Nanobody designs against a cyanobacterial addiction module antidote protein

The target, an addiction module antidote protein from Cyanophyceae (possibly one domain of it), had this sequence: MSKKLRNHDEVVFEQLLNPEMAKAYLDVALEEYEQDGDLGFFLEALRNVVEARSGMTSLAEKTGLNRQNLYRVLSPEGNPELRTISLILHHLGYRLSVQPIQS

The starting nanobody, numbered sequentially along its chain rather than by an antibody scheme, was: QVQLVESGGGLVQAGASLRLSCAASGSFDEIQLMIMGWYRQAPGKQRELVAAILFRTDVTNYADSVKGRFTISRDRAKNMVYLQMNSLKPEDTAVYYCNFLSDTKYGSSVSWGQGTQVTVSS

In silico complex, binder last:
Amino acid sequence: MSKKLRNHDEVVFEQLLNPEMAKAYLDVALEEYEQDGDLGFFLEALRNVVEARSGMTSLAEKTGLNRQNLYRVLSPEGNPELRTISLILHHLGYRLSVQPIQS
Amino acid sequence: QVQLVESGGGLVQAGASLRLSCAASGSFDEIQLMIMGWYRQAPGKQRELVAAILFRTDVTNYADSVKGRFTISRDRAKNMVYLQMNSLKPEDTAVYYCNFLSDTKYGSSVSWGQGTQVTVSS
């Protein structure tokens, strides 16, 4: 289909090598999830960061998780357990935290 | 279907300043994540990142070669991005391209402007 999609991946992956950009990218995706319940959008954002920085093979090796299963749970249809998300985030150098809701 | 129009390029002496602008127009419905930025390409070289900004958070990414001299900013209401280029050097001579990355729940896309020439003479 689309050279366009590969061009997007090339450009976005370059941006996600910057750790501050990668964090902000994930924060926006989580904010969207908080507003519309679309977990798939966040899971794809997380996969993009993994792919840009270490790749899925390195993630599987470092976490002990099955590589095929990681592709499945980070797909738009995935529903990973919280501990899986935590492991992925720690691999990337992040941790879960809570923020107050501002109204 | 976002269209990008750059402006502000030109010929200047080393040490001078220029300000580039990029206006994004078109359909912005359903865009959940938006990064705009500037890339540049000198003759015979690959297009390289100059600066980018995540539109909702002001988080920026700069190439090492321009840090401290260039500043990216944006106007969220107008979907515009600006590049203030100070202390210009001949090595900054290139065509500067505006870039727009969008992610939606329906897909992702990238758009490029036509480019604006910046020439810095010694």

Nothing was tested at the bench, so every structure and every effect on binding is a model's prediction.

Step 1 made R56Y+V59L in CDR2 of the starting design, the first reference. Binder R56 lay against target V28 and formed salt bridges with E31 and E32, while binder V59 rested on target E20 and A24. Recognition of the target was predicted to deteriorate. Y56 kept only V28, L59 moved to target M21, and the pose shifted so that binder M34 displaced L33 from target Y25, V28 and F41. The lost charge pairing was a likely cost, though either replacement could have moved the binder.

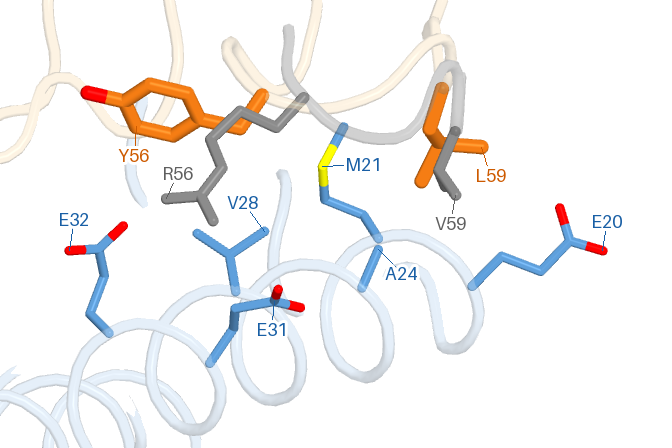
R56Y+V59L near target E20, M21, A24, V28, E31 and E32, with old side chains gray, new ones orange and target residues blue. Dashes in these pictures mark polar contacts in a single prediction; the text follows the consensus of the predictions, so the two can differ.

Step 2 combined R56K with L101F in CDR3. Binder R56 paired with the two target glutamates, and L101 sat against target H8, V11 and V12. With these replacements, the modelled binder gripped the target worse. K56 kept V28 and E32 but not E31, while F101 traded H8 and V11 for target Y25. Hydrogen bonds from binder N61 to target Q15 and binder D103 to target H8 also disappeared. Lysine may have bridged two acids less well than arginine, or the ring may have crowded its neighbours.

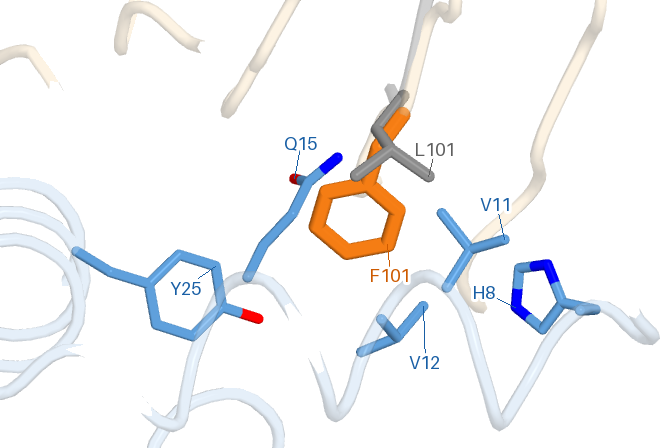
L101F with target H8, V11, V12, Q15 and Y25.

Step 3 was L33I in CDR1, where the leucine touched a hydrophobic patch of target Y25, V28 and F41. The variant was a stronger predicted binder and became the reference. I33 met the same residues, and a salt bridge appeared between binder K105 and target D36. The branched isoleucine may have seated the loops more favorably, but its own contacts did not explain the gain.

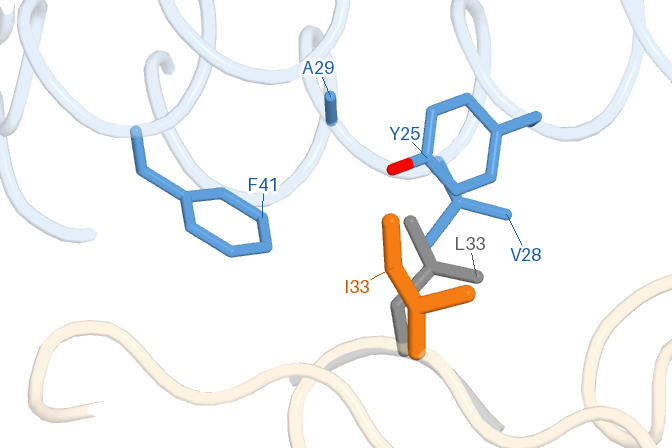
L33I with target Y25, V28, A29 and F41.

Step 4 tried L54R+R56F in CDR2. In the new reference, binder L54 lay on target M21, A24 and Y25, and R56 still held target V28, E31 and E32. Predicted recognition deteriorated sharply. The model could not place this variant reliably, so there were no contacts to read. Putting a charge on a nonpolar surface while removing one from beside two acids plausibly mismatched both sites.

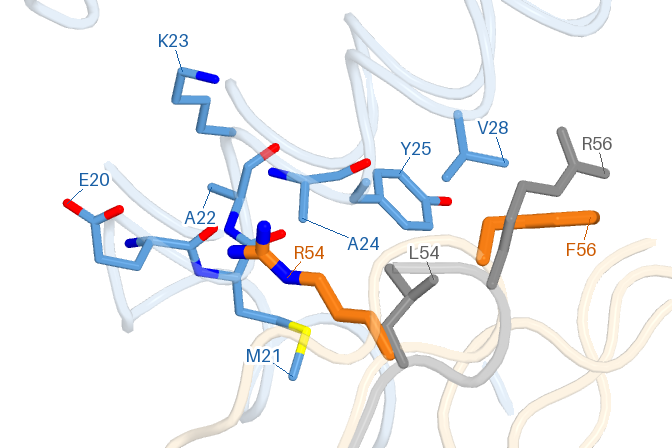
L54R+R56F, laid onto the earlier design's pose, with target M21, A24, Y25 and V28.

Step 5 was D103N in CDR3. The aspartate hydrogen-bonded to target H8 and Y25 and leaned on F41. With the amide in its place, the binder was expected to hold the target less well. N103 retained the Y25 bond and the F41 contact but let go of H8. It had probably suffered from giving up an interaction without gaining anything in exchange.

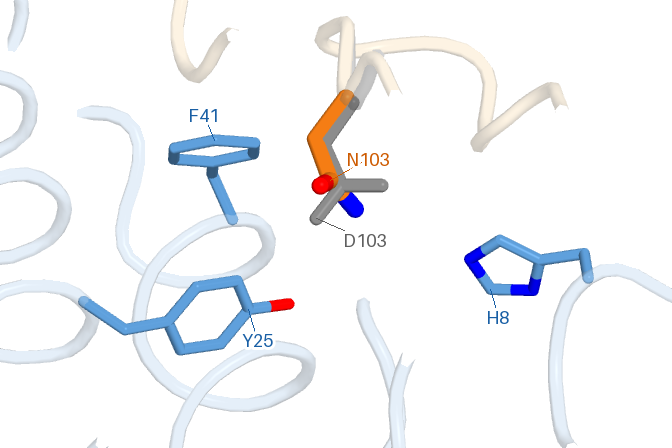
D103N with target H8, Y25 and F41.

Step 6 made D103Y+S108W in CDR3, replacing that same aspartate and a serine that touched target H8. This variant was computed to bind more weakly than the reference. Y103 met target F41 and hydrogen-bonded to E44, and W108 reached target V12, Y25 and N48. However, the bonds from position 103 to H8 and Y25 were gone, as were the contact of binder Q32 with target E32 and the salt bridge from binder K105. The large rings seemed to have won new surface at the expense of better-matched interactions.

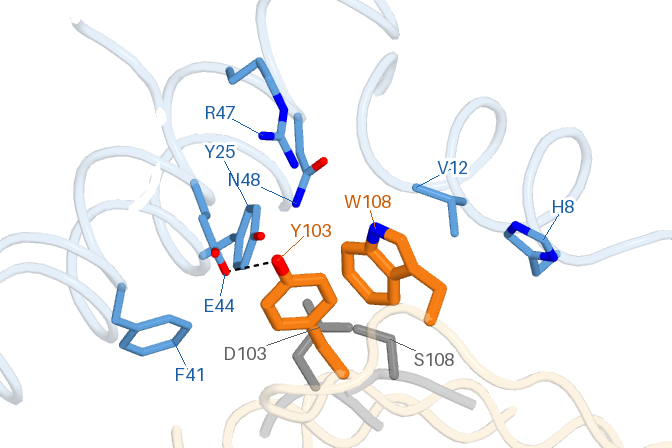
D103Y+S108W with target H8, V12, Y25, F41, E44 and N48.

Step 7 paired Q32L in CDR1 with V59W. Binder Q32 lay against target E32 and F41, and V59 against target E20 and A24. Should both be made, the model indicated, recognition would deteriorate greatly. Each new residue kept its predecessor's partners. The bond from binder N61 to target Q15 was lost, and target H8 took its hydrogen bond from binder S108 instead of D103. These changes hardly explained so large a drop, though leucine beside an acid and tryptophan in a valine's space were both plausible misfits.

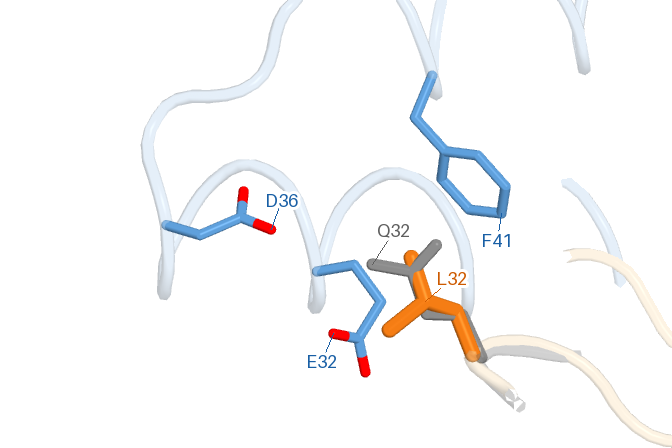
Q32L with target E32, D36 and F41.

Step 8 was L101E+D103E. Binder L101 covered target H8, V11 and V12, next to the hydrogen bonds from D103 to target H8 and Y25. With two glutamates there, the modelled grip was worse. E101 touched only V11, while E103 kept F41 and the Y25 bond but met H8 without bonding to it. A carboxylate was probably a poor partner for the target's valines, although the lost bond may have contributed.

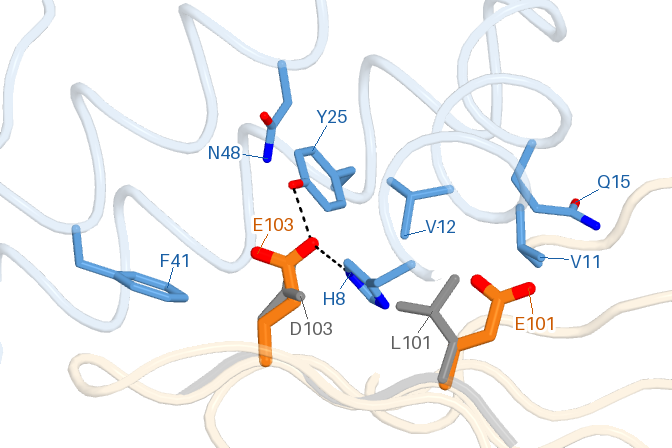
L101E+D103E with target H8, V11, V12, Y25 and F41.

Step 9 made I33V+S108T. Binder I33 spanned target Y25, V28 and F41, and S108 touched target H8. The variant was a weaker predicted binder than the reference. V33 no longer reached V28, and T108 only grazed target H8, V12 and N48. Binder D103 lost its bond to target H8, and binder K105 its salt bridge to target D36. Valine may have been too short to fill the patch, but it was not tested alone.

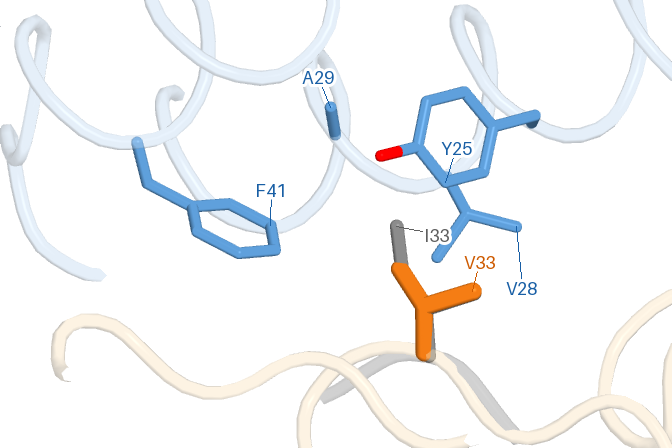
I33V with target Y25, V28, A29 and F41.

Step 10 joined T60V in CDR2 to D103N. Binder T60 only brushed target M21, whereas D103 bonded to target H8 and Y25. Recognition was again predicted to decline. V60 remained marginal, N103 kept Y25 and F41 without the H8 bond, and binder L101 slipped off target V11. Since D103N had been unfavorable alone, it was the likelier cause.

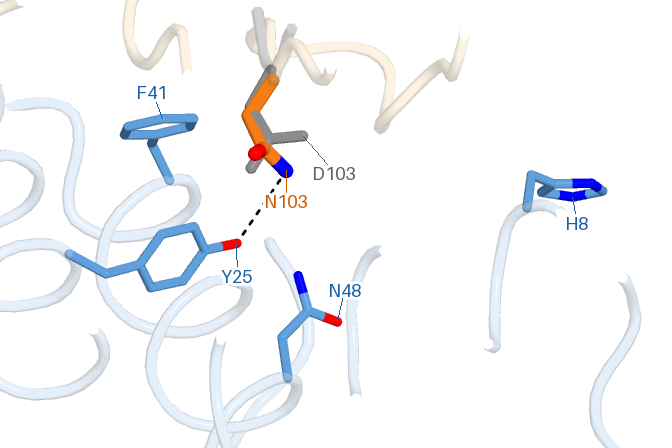
D103N with target H8, Y25, F41 and N48.

Step 11 was Q32K+D103Q. Binder Q32 rested on target E32 and F41, and D103 touched F41 while bonding to target H8 and Y25. With this pair, the binder was predicted to grip the target better, and it became the reference, with I33 retained. K32 kept the old contacts and added salt bridges to target D36 and D38, while binder K105 released D36. Q103 gave up H8, as asparagine had, but bonded to Y25 and lay against both Y25 and F41. Binder Y39 also gained contact with target E14, and binder S108 eased away from H8. A positive charge among the target's acids was an attractive explanation, but neither replacement was isolated. Keeping a bond from position 103 to H8 was evidently not essential.

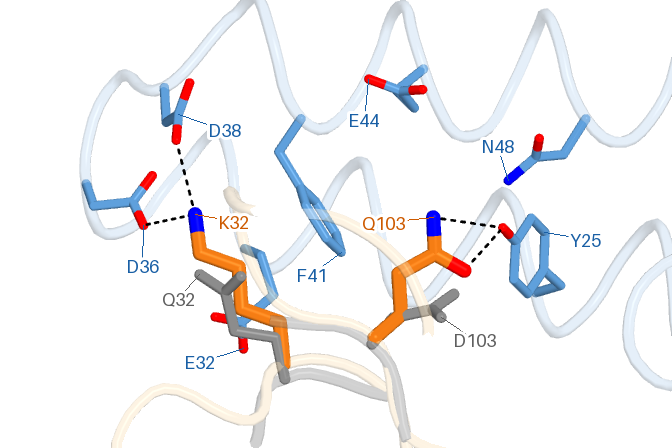
Q32K+D103Q with target Y25, E32, D36, D38 and F41.

Step 12 tried L101I, where the leucine now touched target V11 and V12. The variant was no different from the reference in predicted binding and was not kept. I101 met the same two valines, suggesting that this spot accepted either shape of a medium aliphatic side chain.

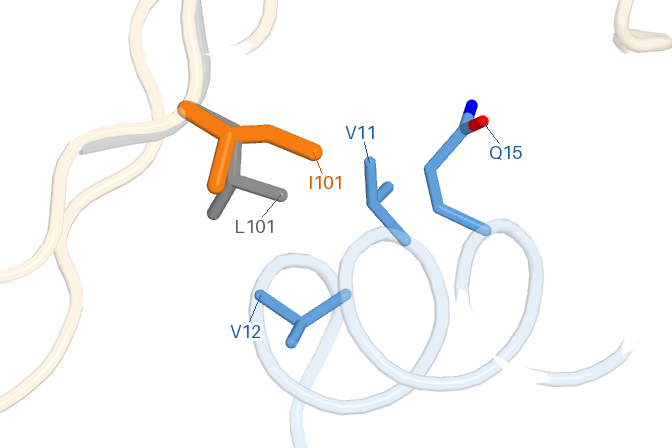
L101I with target V11, V12 and Q15.

Step 13 made L54W+V59Y. Binder L54 sat on target M21 and A24, and V59 on target E20 and A24. Recognition was predicted to deteriorate severely. No trustworthy arrangement of the complex emerged. Both original residues lay against the small A24, so the helix probably ran too close to CDR2 to admit two aromatic rings.

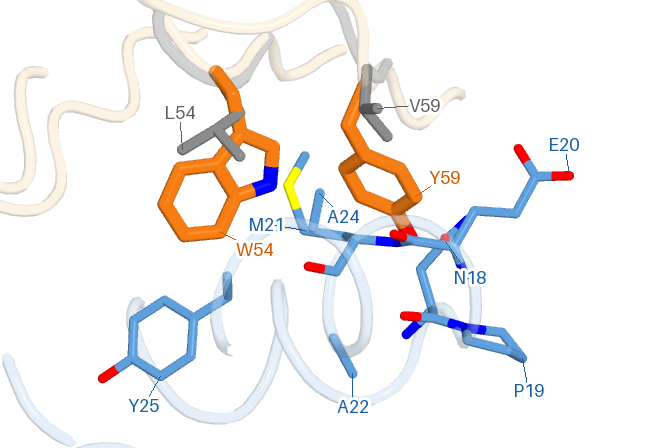
L54W+V59Y, laid onto the earlier design's pose, with target E20, M21, A24 and Y25.

Step 14 combined V59L with T104S in CDR3. Binder V59 touched target E20 and A24, while T104 only skimmed target F41. With these replacements, the computed grip was worse. L59 kept E20 but exchanged A24 for M21, S104 stayed peripheral, and binder Y39 lost a hydrogen bond to target E14. Leucine had also left A24 in step 1, which suggested that it was too long for the valine's site.

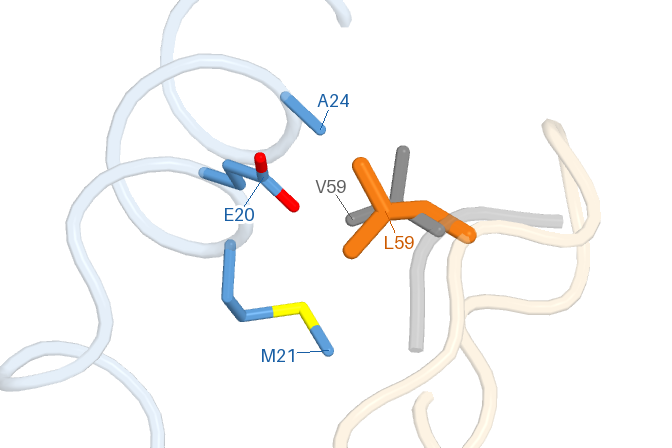
V59L with target E20, M21 and A24.

Step 15 was R56I+V59K. Binder R56 held target V28, E31 and E32, and V59 held target E20 and A24. The variant was a much weaker predicted binder than the reference. I56 kept only V28, and K59 touched A24 without forming a salt bridge to the nearby E20. Binder Y39 also lost contact with target E14. The charge had apparently been removed from a site that used it and added to one that did not.

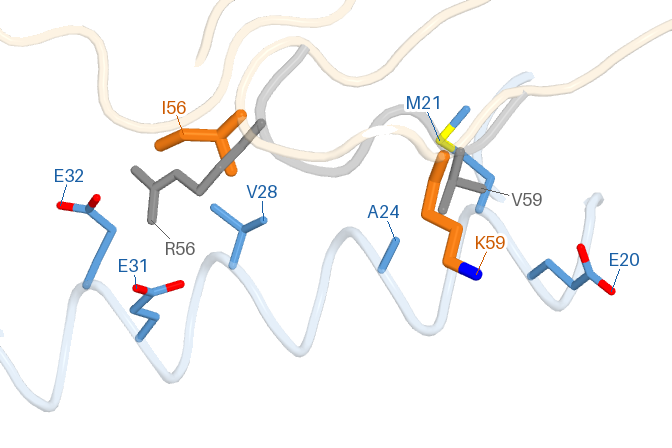
R56I+V59K with target E20, A24, V28, E31 and E32.

Step 16 made T104S+S108T at the edge of the interface, where binder T104 grazed target F41 and S108 grazed target H8 and V12. Recognition was predicted to continue essentially unaltered, and the reference stayed. Both new residues made only faint contacts, now extending to target E44 and, for T108, N48. This tolerance pointed to V59L and I33V as the likelier causes of the losses in steps 14 and 9.

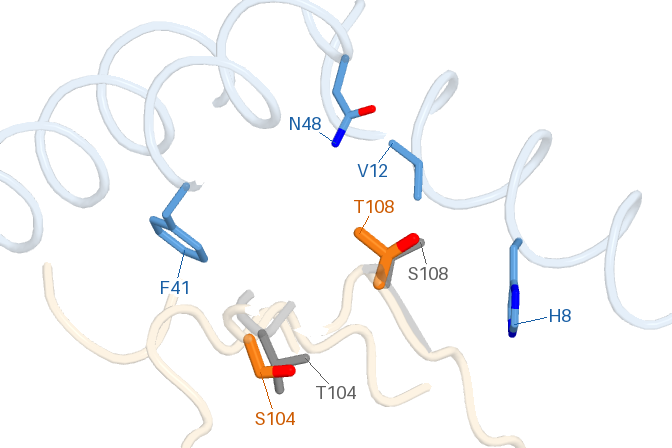
T104S+S108T with target H8, V12, F41 and N48.

Step 17 was K32R. The lysine touched target E32 and F41 and formed salt bridges with D36 and D38. With arginine, the modelled binder gripped about the same, so lysine was retained. R32 added a salt bridge to target E32, while binder Q103 lost its packing against target Y25. Either positive residue appeared to satisfy this acidic cluster.

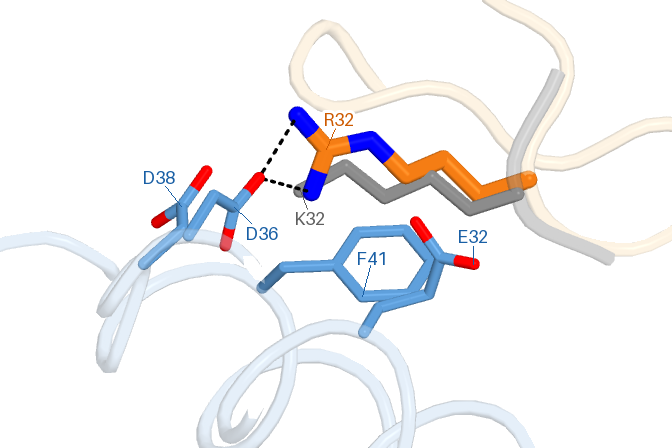
K32R with target E32, D36, D38 and F41.

The best design was the reference from step 11, carrying Q32K+L33I+D103Q. It was predicted to bind better than the starting nanobody, with a confidently modelled interface, and its sequence was: QVQLVESGGGLVQAGASLRLSCAASGSFDEIKIMIMGWYRQAPGKQRELVAAILFRTDVTNYADSVKGRFTISRDRAKNMVYLQMNSLKPEDTAVYYCNFLSQTKYGSSVSWGQGTQVTVSS

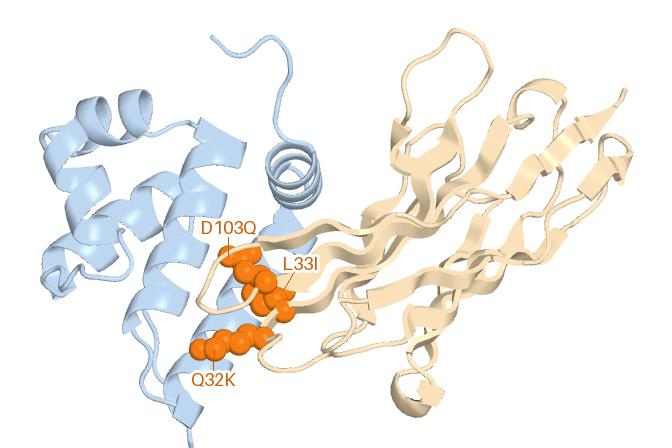
The final complex, with the target pale blue, the binder pale orange and side chains that differ from the start as orange spheres.

Overall, the predictions favored positive charges facing the target's acids and compact aliphatic residues on its nonpolar helix surfaces. Binder position 32 suited lysine or arginine against target D36 and D38, and position 56 did best as arginine against target E31 and E32. Position 33 favored isoleucine on target Y25 and F41, while position 101 accepted leucine or isoleucine on target V11 and V12. Binder L54 and V59 were best left in place around target A24. Glutamine at 103, bonded to target Y25, worked alongside K32, whereas asparagine alone was unfavorable. Binder Y39 and N61, never replaced, supplied hydrogen bonds to target E14, Q15 and N18, and positions 104 and 108 tolerated swaps between serine and threonine.

The predictions disfavored giving up R56, enlarging or charging binder positions 54, 59 and 101, shortening I33, and adding large rings to CDR3. Those warnings all came from paired replacements, so the share belonging to each position remained an inference.